Side-chain swaps in a minibinder against a bacterial DjlA-type domain

The target was a bacterial protein annotated as containing the N-terminal domain of the co-chaperone DjlA, and the sequence used may represent just one of its domains. The site comprised the target's first helix, the long loop after it and neighbouring helices further along the chain.

Target sequence: MIKFLKNLFSKKQSDQESNKVETYKDLEDFDVIEAVAVMLLRAANIDGNKDEKEILLIKKLLNEQFNLDLNEVNLLIAASSEKEEASADLYKWSKIINDNYSKEKKNIVFSLMCEIVNADGVIDPFESNFIRRLSGLLYISDKEAGIIKKKILGTKEKS

The starting binder, a helical protein of 90 residues, had this sequence: MIHELAFFLSMVARHAGKFMRENGERDSERVNELYDYVNSDSFGEYLVRNLTAEELRELIEELIELMERNGFRDGERFRRQYRRMLRRLR

Predicted starting complex, target first:
């Protein structure tokens, strides 16, 4: 197995026409992918119970956001669950996101978190506090956070 | 630990395979075999079940080195990410 992988990358590369400037521009850094995954898992675990429905939603969101296949999503969830369980401090992960993401991308991350906490259409006070804290950690203005929350949370109000 | 290493290896291998196909490896059985391995539903599961953390690190190192020697532009980017990941795993 290891020899097979090594042989696949034996020297054959063209010297000149390698695509040069067309490096993997859409490749997200592992650090950012992991930070987002840990924060999504924290959102699902606010009340101490990770619901299968929320885990499936997290998998769907990671697949769509980062173009990960099912294998990669499952590996990422396993790795990120260990880190989420080891620490309650979100600052480490929010710092990685802030250092690497534009305002637009941070708004996307915030909306993903809102989707997770709203998975069953009911937001309890712990979830509301988490969302408010998260907007602060990501430096999302109250105006933008309100717009995003209304779009995601307000559309599910049926009682 | 082992899931993070397996995830990183899968990511590097998939990007290397894509790069080989886009940059001139059009008709190689080897490229098709890598592509089939990396895209198989069991690739990640195989890595975790059959390789140790040390073996996963060796594969990652060898793939990154191969990418760097052969002029793959993202080789240094993967090396920096790998070093950061290892510092956090400690």
């Amino acid at each position: 197995m290891i020899k097979f992988l090594k042989n696949l990358f034996s020297k054959k590369q063209s010297d000149q026409e390698s695509n040069k400037v067309e490096t993997y521009k859409d490749l997200e850094d592992f650090d950012v992918i992991e930070a987002v995954a840990v924060m999504l898992l924290r959102a699902a675990n606010i009340d101490g119970n990770k619901d299968e429905k929320e885990i499936l939603l997290i998998k769907k969101l990671l697949n769509e956001q980062f173009n990960l296949d099912l294998n990669e999503v499952n590996l990422l969830i396993a790795a990120s669950s260990e880190k989420e369980e080891a620490s309650a401090d979100l600052y480490k992960w929010s710092k990685i996101i802030n250092d690497n993401y534009s305002k637009e991308k941070k708004n996307i991350v915030f909306s993903l978190m809102c989707e997770i906490v709203n998975a069953d259409g009911v937001i309890d006070p712990f979830e509301s506090n988490f969302i408010r804290r998260l907007s602060g950690l990501l430096y999302i203005s109250d105006k933008e956070a309100g717009i995003i929350k209304k779009k995601i949370l307000g559309t599910k109000e049926k009682s | 630990m082992i899931h993070e290493l397996a995830f990183f290896l899968s990511m590097v291998a998939r990007h290397a395979g894509k790069f080989m196909r886009e940059n001139g490896e059009r008709d190689s059985e080897r490229v098709n075999e890598l592509y089939d391995y990396v895209n198989s539903d069991s690739f990640g599961e195989y890595l975790v079940r059959n390789l140790t953390a040390e073996e996963l690190r060796e594969l990652i190192e060898e793939l990154i080195e191969l990418m760097e020697r052969n002029g793959f532009r993202d080789g240094e980017r993967f090396r920096r990410q790998y070093r950061r990941m290892l510092r956090r795993l400690r």

Every structure and binding outcome described here was computed, and none was measured. A script chose the swaps, applying each set to the running best, which was initially the starting binder. Swapped residues always belong to the binder.

Design 1. Valine was put in place of Leu63, a helix 4 residue that rested against target Phe9. All told, the Val63 variant was predicted to bind the target about as before, and it was not kept. Valine still reached Phe9, while the binder shifted and its Leu59 met target Lys6. The smaller hydrophobic side chain apparently sufficed to cover the ring.

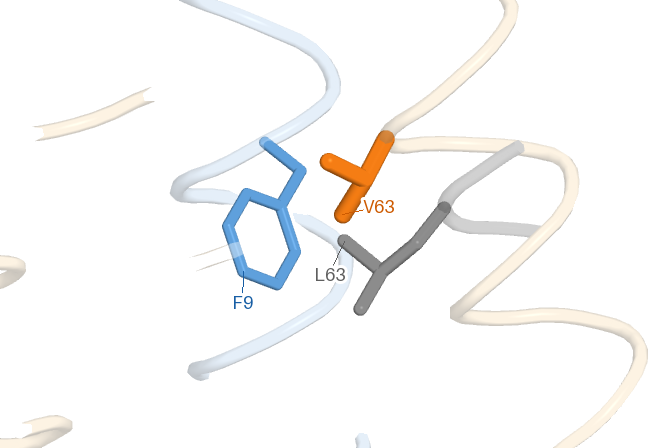
Valine in place of Leu63 beside target Phe9, with the old side chain gray, the new one orange and target residues blue, as in all close-ups. Throughout, dashed lines are the polar contacts of just the one model drawn; only those that persist from model to model count as bonds in the text.

Design 2. Isoleucine was put in place of Asn70 in helix 4, which only grazed target Phe9, Lys11, Lys12 and Gln13. The prediction classified this mutant as affinity-neutral, leaving the running best unchanged. The pose moved, and isoleucine merely brushed target Gln16. A hydrophobic group probably had little to bury against this polar loop.

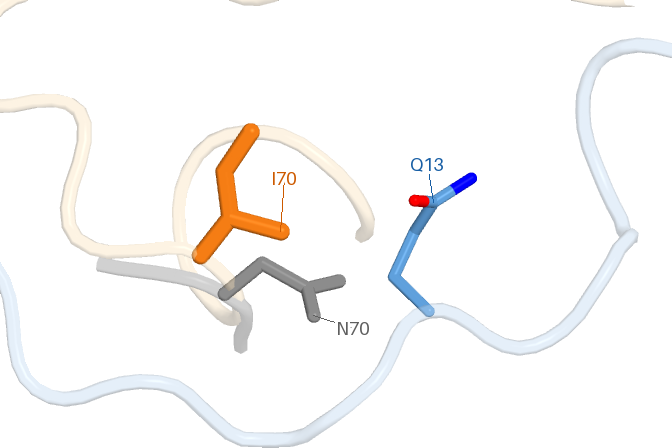
Isoleucine in place of Asn70 near target Gln13, with the old binder superposed on the new pose.

Design 3. This design had tyrosine in place of Glu25, leucine in place of Glu62 and tyrosine in place of Leu66. Glu25, in a loop, scarcely reached target Lys12. In helix 4, Glu62 packed against target Lys6 and formed a salt bridge with it, and Leu66 lay on target Phe9. Judged against the running best, the variant's predicted hold on the target was firmer, and all three swaps were carried forward.

Tyr25 grazed target Gln16, Leu62 stayed against Lys6, and Tyr66 lay on Phe9. In the shifted pose, binder Glu58 took over the salt bridge, and binder Phe43 and Leu51 met target Met1 and Ile2, respectively. A more hydrophobic, aromatic surface may have suited the target's first helix, although no single swap could be credited.

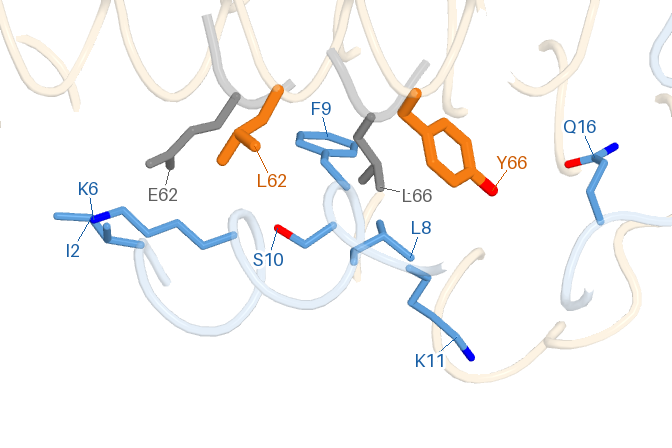
Tyrosine in place of Leu66 and leucine in place of Glu62, with target residues including Lys6, Leu8 and Phe9.

Design 4. The swaps were leucine in place of Ala6, tyrosine in place of Leu51 and isoleucine in place of Leu59. Ala6 in helix 1 touched target Leu75, the loop residue Leu51 touched target Ile2, and Leu59 in helix 4 touched target Leu5 and Lys6. According to the prediction, the variant bound much like the running best, which was retained. Leu6 and Tyr51 kept the same partners, whereas Ile59 moved to Ile2. Elsewhere, binder Ser10 gained a hydrogen bond to target Glu72 and binder Arg14 lost its salt bridge to target Asp69, so gains and losses may have cancelled.

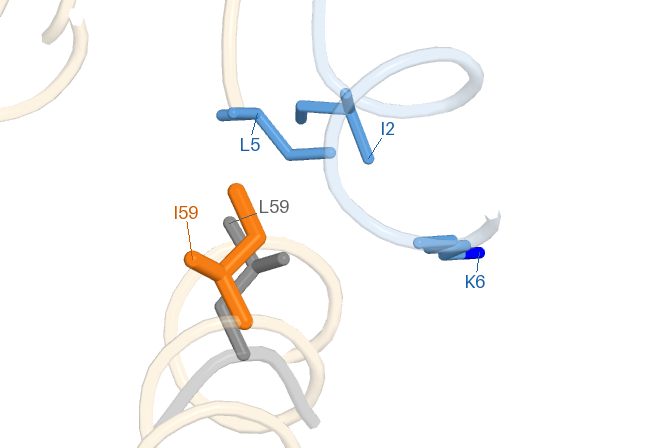
Isoleucine in place of Leu59, with target Ile2, Leu5 and Lys6.

Design 5. This design had asparagine in place of Lys18, tyrosine in place of Ser40 and phenylalanine in place of Asp74. Lys18 in helix 1 brushed target Tyr24, the loop residue Ser40 made a backbone hydrogen bond with target Asn71, and Asp74 in helix 5 lay against target Leu27. All told, the variant was predicted to bind more weakly, and it was discarded. Tyr40 preserved the backbone bond, but Asn18 and Phe74 found no stable partner. Binder Arg77 also lost its packing and hydrogen bond with Leu27. Loosening around that residue was a plausible cause, though the swaps were not tested separately.

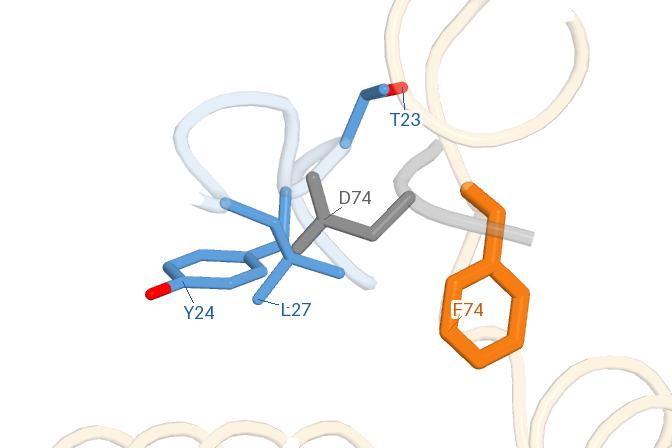
Phenylalanine in place of Asp74, with target Thr23, Tyr24 and Leu27.

Design 6. Tyrosine was put in place of His3 in helix 1, which lay over target Ala78 and Ala79 and hydrogen-bonded to target Glu82. The mutant's computed classification was affinity-neutral, and it was not adopted. Tyrosine covered both alanines and packed against Glu82 without the hydrogen bond. Either ring seemed adequate for this shallow surface.

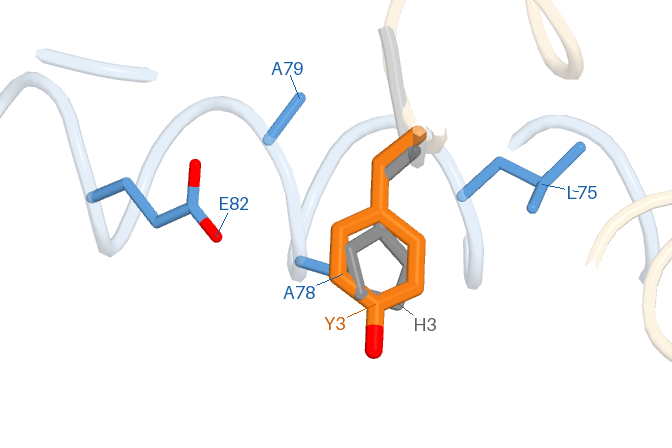
Tyrosine in place of His3, with target Leu75, Ala78, Ala79 and Glu82.

Design 7. Glutamate was put in place of Leu34, a helix 2 residue nestled against target Phe4, Leu8 and Phe9. Judged against the running best, the Glu34 variant's modelled hold was looser, and the swap was dropped. Glutamate touched target Met1 and Phe4 but left Leu8 and Phe9, and binder Arg30, Glu33 and Tyr37 also lost packing on that helix. A carboxylate is costly to remove from water, which probably made it a poor fit for this hydrophobic cluster.

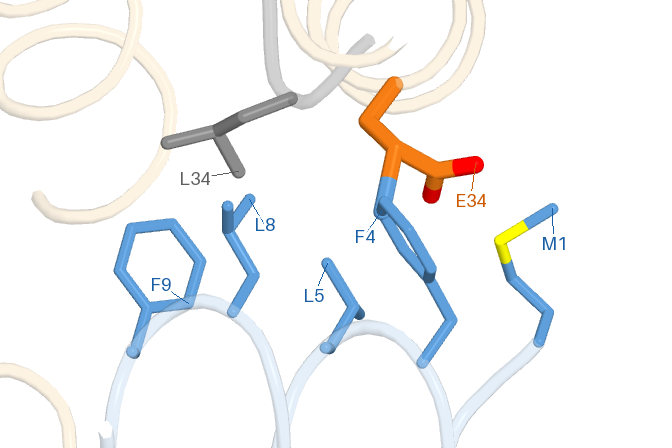
Glutamate in place of Leu34, with target Met1, Phe4, Leu5, Leu8 and Phe9.

Design 8. Serine was put in place of Glu58 in helix 4, the salt-bridge partner of target Lys6. According to the prediction, the Ser58 variant bound essentially like the running best, so Glu58 stayed. Serine made no lasting contact with the target. The ion pair evidently contributed little, as is common when water competes for both charges.

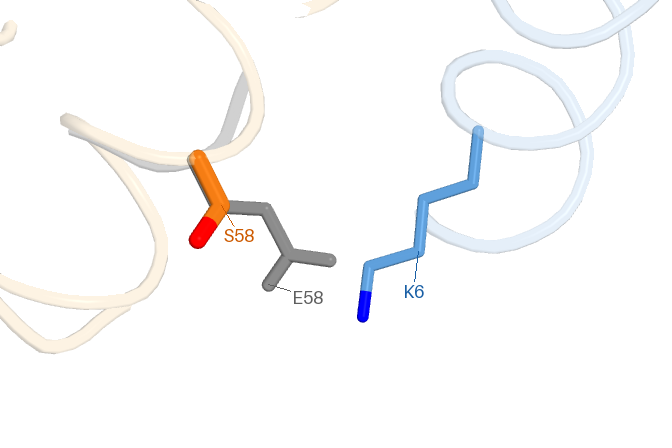
Serine in place of Glu58 near target Lys6.

Design 9. Leucine was put in place of Met11 in helix 1, whose backbone hydrogen-bonded to target Glu72. All told, the Leu11 variant was predicted to bind more strongly, and it became the running best. Leucine kept that bond and also packed against Glu72. Binder Arg14 moved its packing from Glu72 to target Asp69, and the backbone of binder Gly44 gained a hydrogen bond with target Asn71. The branched, less flexible side chain may have seated helix 1 more snugly.

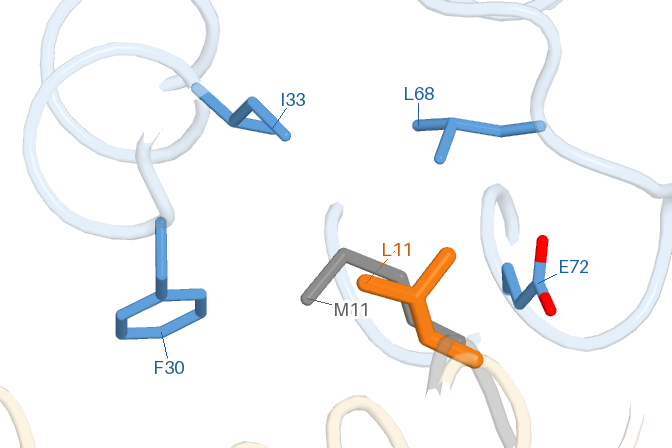
Leucine in place of Met11, with target Phe30, Ile33, Leu68 and Glu72.

Design 10. This design had glutamate in place of Arg14, glutamate in place of Gly44 and lysine in place of Met85. Arg14 in helix 1 formed salt bridges with target Asp69 and Glu72 and a hydrogen bond to the backbone of target Asn67. Gly44 in helix 3 made the backbone bond with target Asn71, and Met85 in helix 5 rested on target Phe30. The prediction classified the mutant as severely affinity-reducing, and it was rejected. No reliable pose emerged, so new contacts could not be assigned. Repulsion between Glu14 and the acidic pair, crowding at position 44 or a charge against Phe30 could each have contributed.

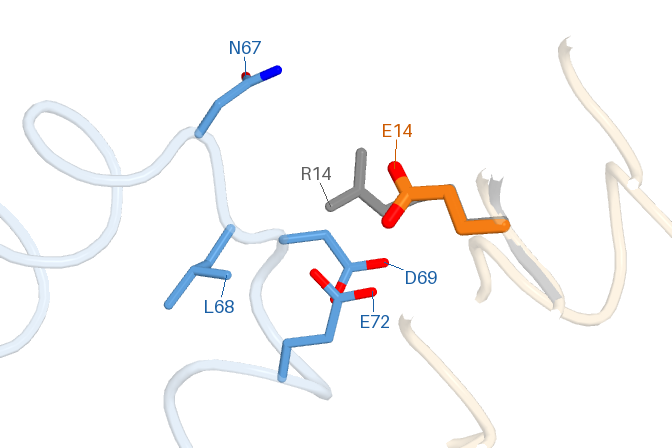
Glutamate in place of Arg14, with the variant superposed on the earlier pose beside target Asn67, Leu68, Asp69 and Glu72.

Design 11. The swaps were tryptophan in place of Glu22, tyrosine in place of Gly24 and asparagine in place of Tyr25. Glu22 in helix 1 and Gly24 in the following loop had no regular target contact, while Tyr25 lay against target Gln13. Judged against the running best, the variant's predicted hold was far looser, and nothing was carried forward. Tyr24 reached target Gln13 and Glu17, but Trp22 and Asn25 had no persistent partner. Binder Leu11 and Arg14 lost their packing on target Glu72 and Asp69, respectively. These contact changes did not readily explain so large a decline.

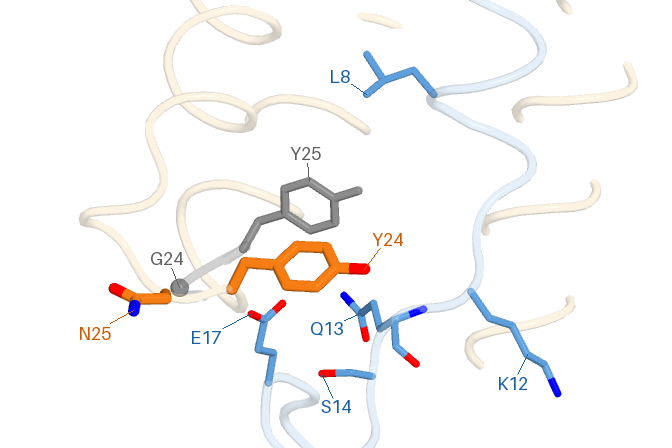
Tyrosine in place of Gly24 and asparagine in place of Tyr25, with target residues including Gln13, Ser14 and Glu17.

Design 12. Tyrosine was put in place of Leu51, this time alone, at the loop position touching target Ile2. According to the prediction, the Tyr51 variant bound worse than the running best, and leucine was retained. Tyrosine packed on Ile2 and hydrogen-bonded to its backbone, but binder Leu11 lost its packing on target Glu72 and binder Arg14 its salt bridge to target Asp69. That bridge had also vanished in design 4, suggesting that the larger ring disturbed distant contacts. There, the accompanying swaps or the different parent may have masked the cost.

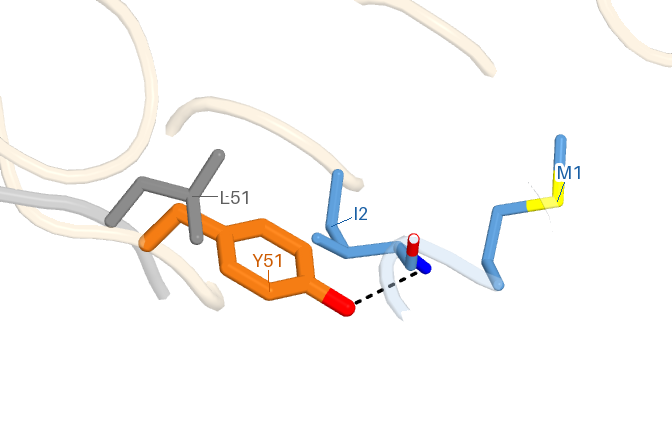
Tyrosine in place of Leu51, with target Met1 and Ile2.

Design 13. Methionine was put in place of Gln81 in helix 5, which hydrogen-bonded to the backbone of target Glu28 and lay against target Asp29. All told, the Met81 variant was expected to bind more strongly, and it became the running best. Methionine gave up the hydrogen bond but packed on target Leu27 as well as Asp29. Binder Phe7, Arg73 and Arg84 also gained packing on target Ile33, Glu22 and Asp29, respectively. Covering Leu27 with a flexible nonpolar chain probably outweighed the lost polar bond.

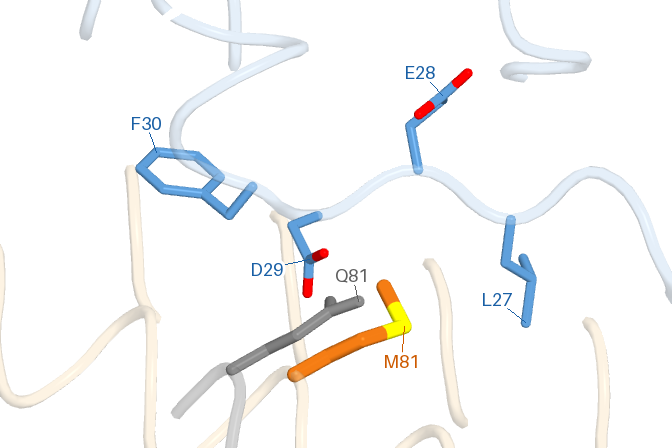
Methionine in place of Gln81, with target Leu27, Glu28, Asp29 and Phe30.

Design 14. This design had tyrosine in place of Gly24, glutamate in place of Tyr25 and glutamate in place of Arg69. In the binder's loop, Gly24 skimmed target Gln16 and Tyr25 packed against it. Arg69 in helix 4 hydrogen-bonded to the backbone of target Lys11 and touched target Lys12. The mutant's predicted classification was affinity-neutral, and the running best stood. Tyr24 met target Ser14, Glu25 had no consistent contact, and Glu69 only brushed Lys11. Contacts with this polar loop thus seemed exchangeable, and neither gaining Tyr24 nor losing Tyr25 was likely to explain design 11 alone.

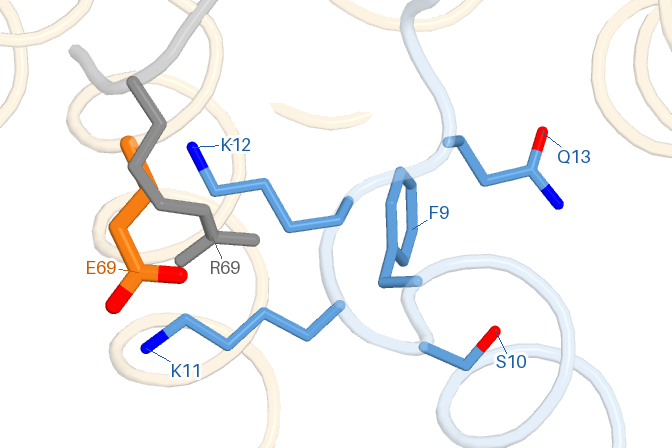
Glutamate in place of Arg69, with target Phe9, Ser10, Lys11, Lys12 and Gln13.

Design 15. Arginine was put in place of His15, a helix 1 residue lying against target Tyr24. Judged against the running best, the Arg15 variant's computed hold was looser, and histidine was kept. Arginine still touched Tyr24, but binder Leu11 lost its packing on target Glu72, binder Val38 its backbone bond with target Asn71, and binder Arg84 its packing on target Asp29. The long, charged chain may have unsettled the fit that the compact ring allowed.

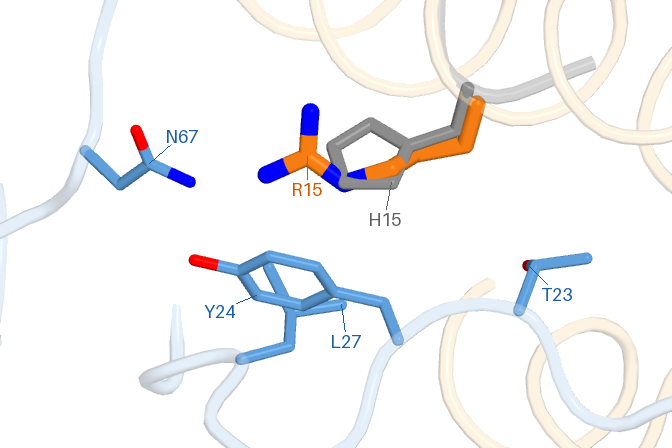
Arginine in place of His15, with target Thr23, Tyr24, Leu27 and Asn67.

The overall best was design 13, which carried Leu11, Tyr25, Leu62, Tyr66 and Met81. It was predicted to bind far better than the starting binder, with a confidently modelled interface.

Final sequence: MIHELAFFLSLVARHAGKFMRENGYRDSERVNELYDYVNSDSFGEYLVRNLTAEELRELIELLIEYMERNGFRDGERFRRMYRRMLRRLR

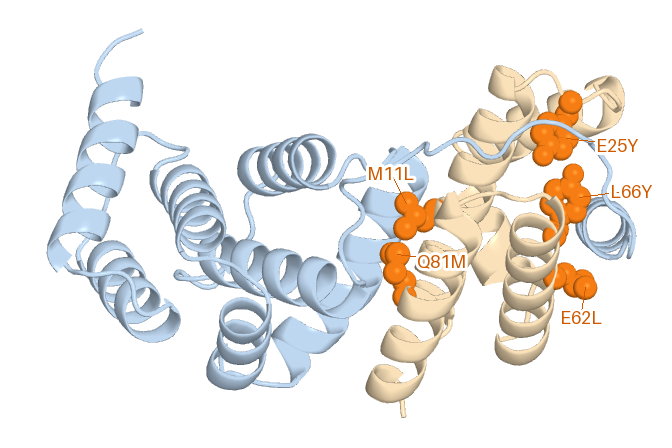
The final complex, with the target pale blue, the binder pale orange and side chains that differ from the start shown as orange spheres.

For this target, the predictions favored hydrophobic cover of the first helix. Binder Leu34 met target Phe4, Leu8 and Phe9, with binder Leu62, Leu63 and Tyr66 also surrounding Phe9, and Leu51 resting on target Ile2. On the neighbouring surface, the favored designs had leucine at binder position 11 against target Glu72, histidine at 15 against target Tyr24, and methionine at 81 over target Leu27. Binder Phe7, never varied, lay among target Phe30, Ile33, Leu68, Leu75 and Leu76. Binder Arg14 supplied a positive charge for target Asp69 and Glu72, though its contribution was never isolated.

The predictions disfavored glutamate at binder position 34, arginine at 15 and, as a lone swap, tyrosine at 51. They also argued against combining new charges at positions 14, 44 and 85, and against the sets of swaps tried at 22, 24 and 25 and at 18, 40 and 74. Binder positions 3, 58, 63 and 70 tolerated the swaps tried. Overall, the predictions favored well-fitted nonpolar packing that preserved the contacts around target Asp69 and Glu72.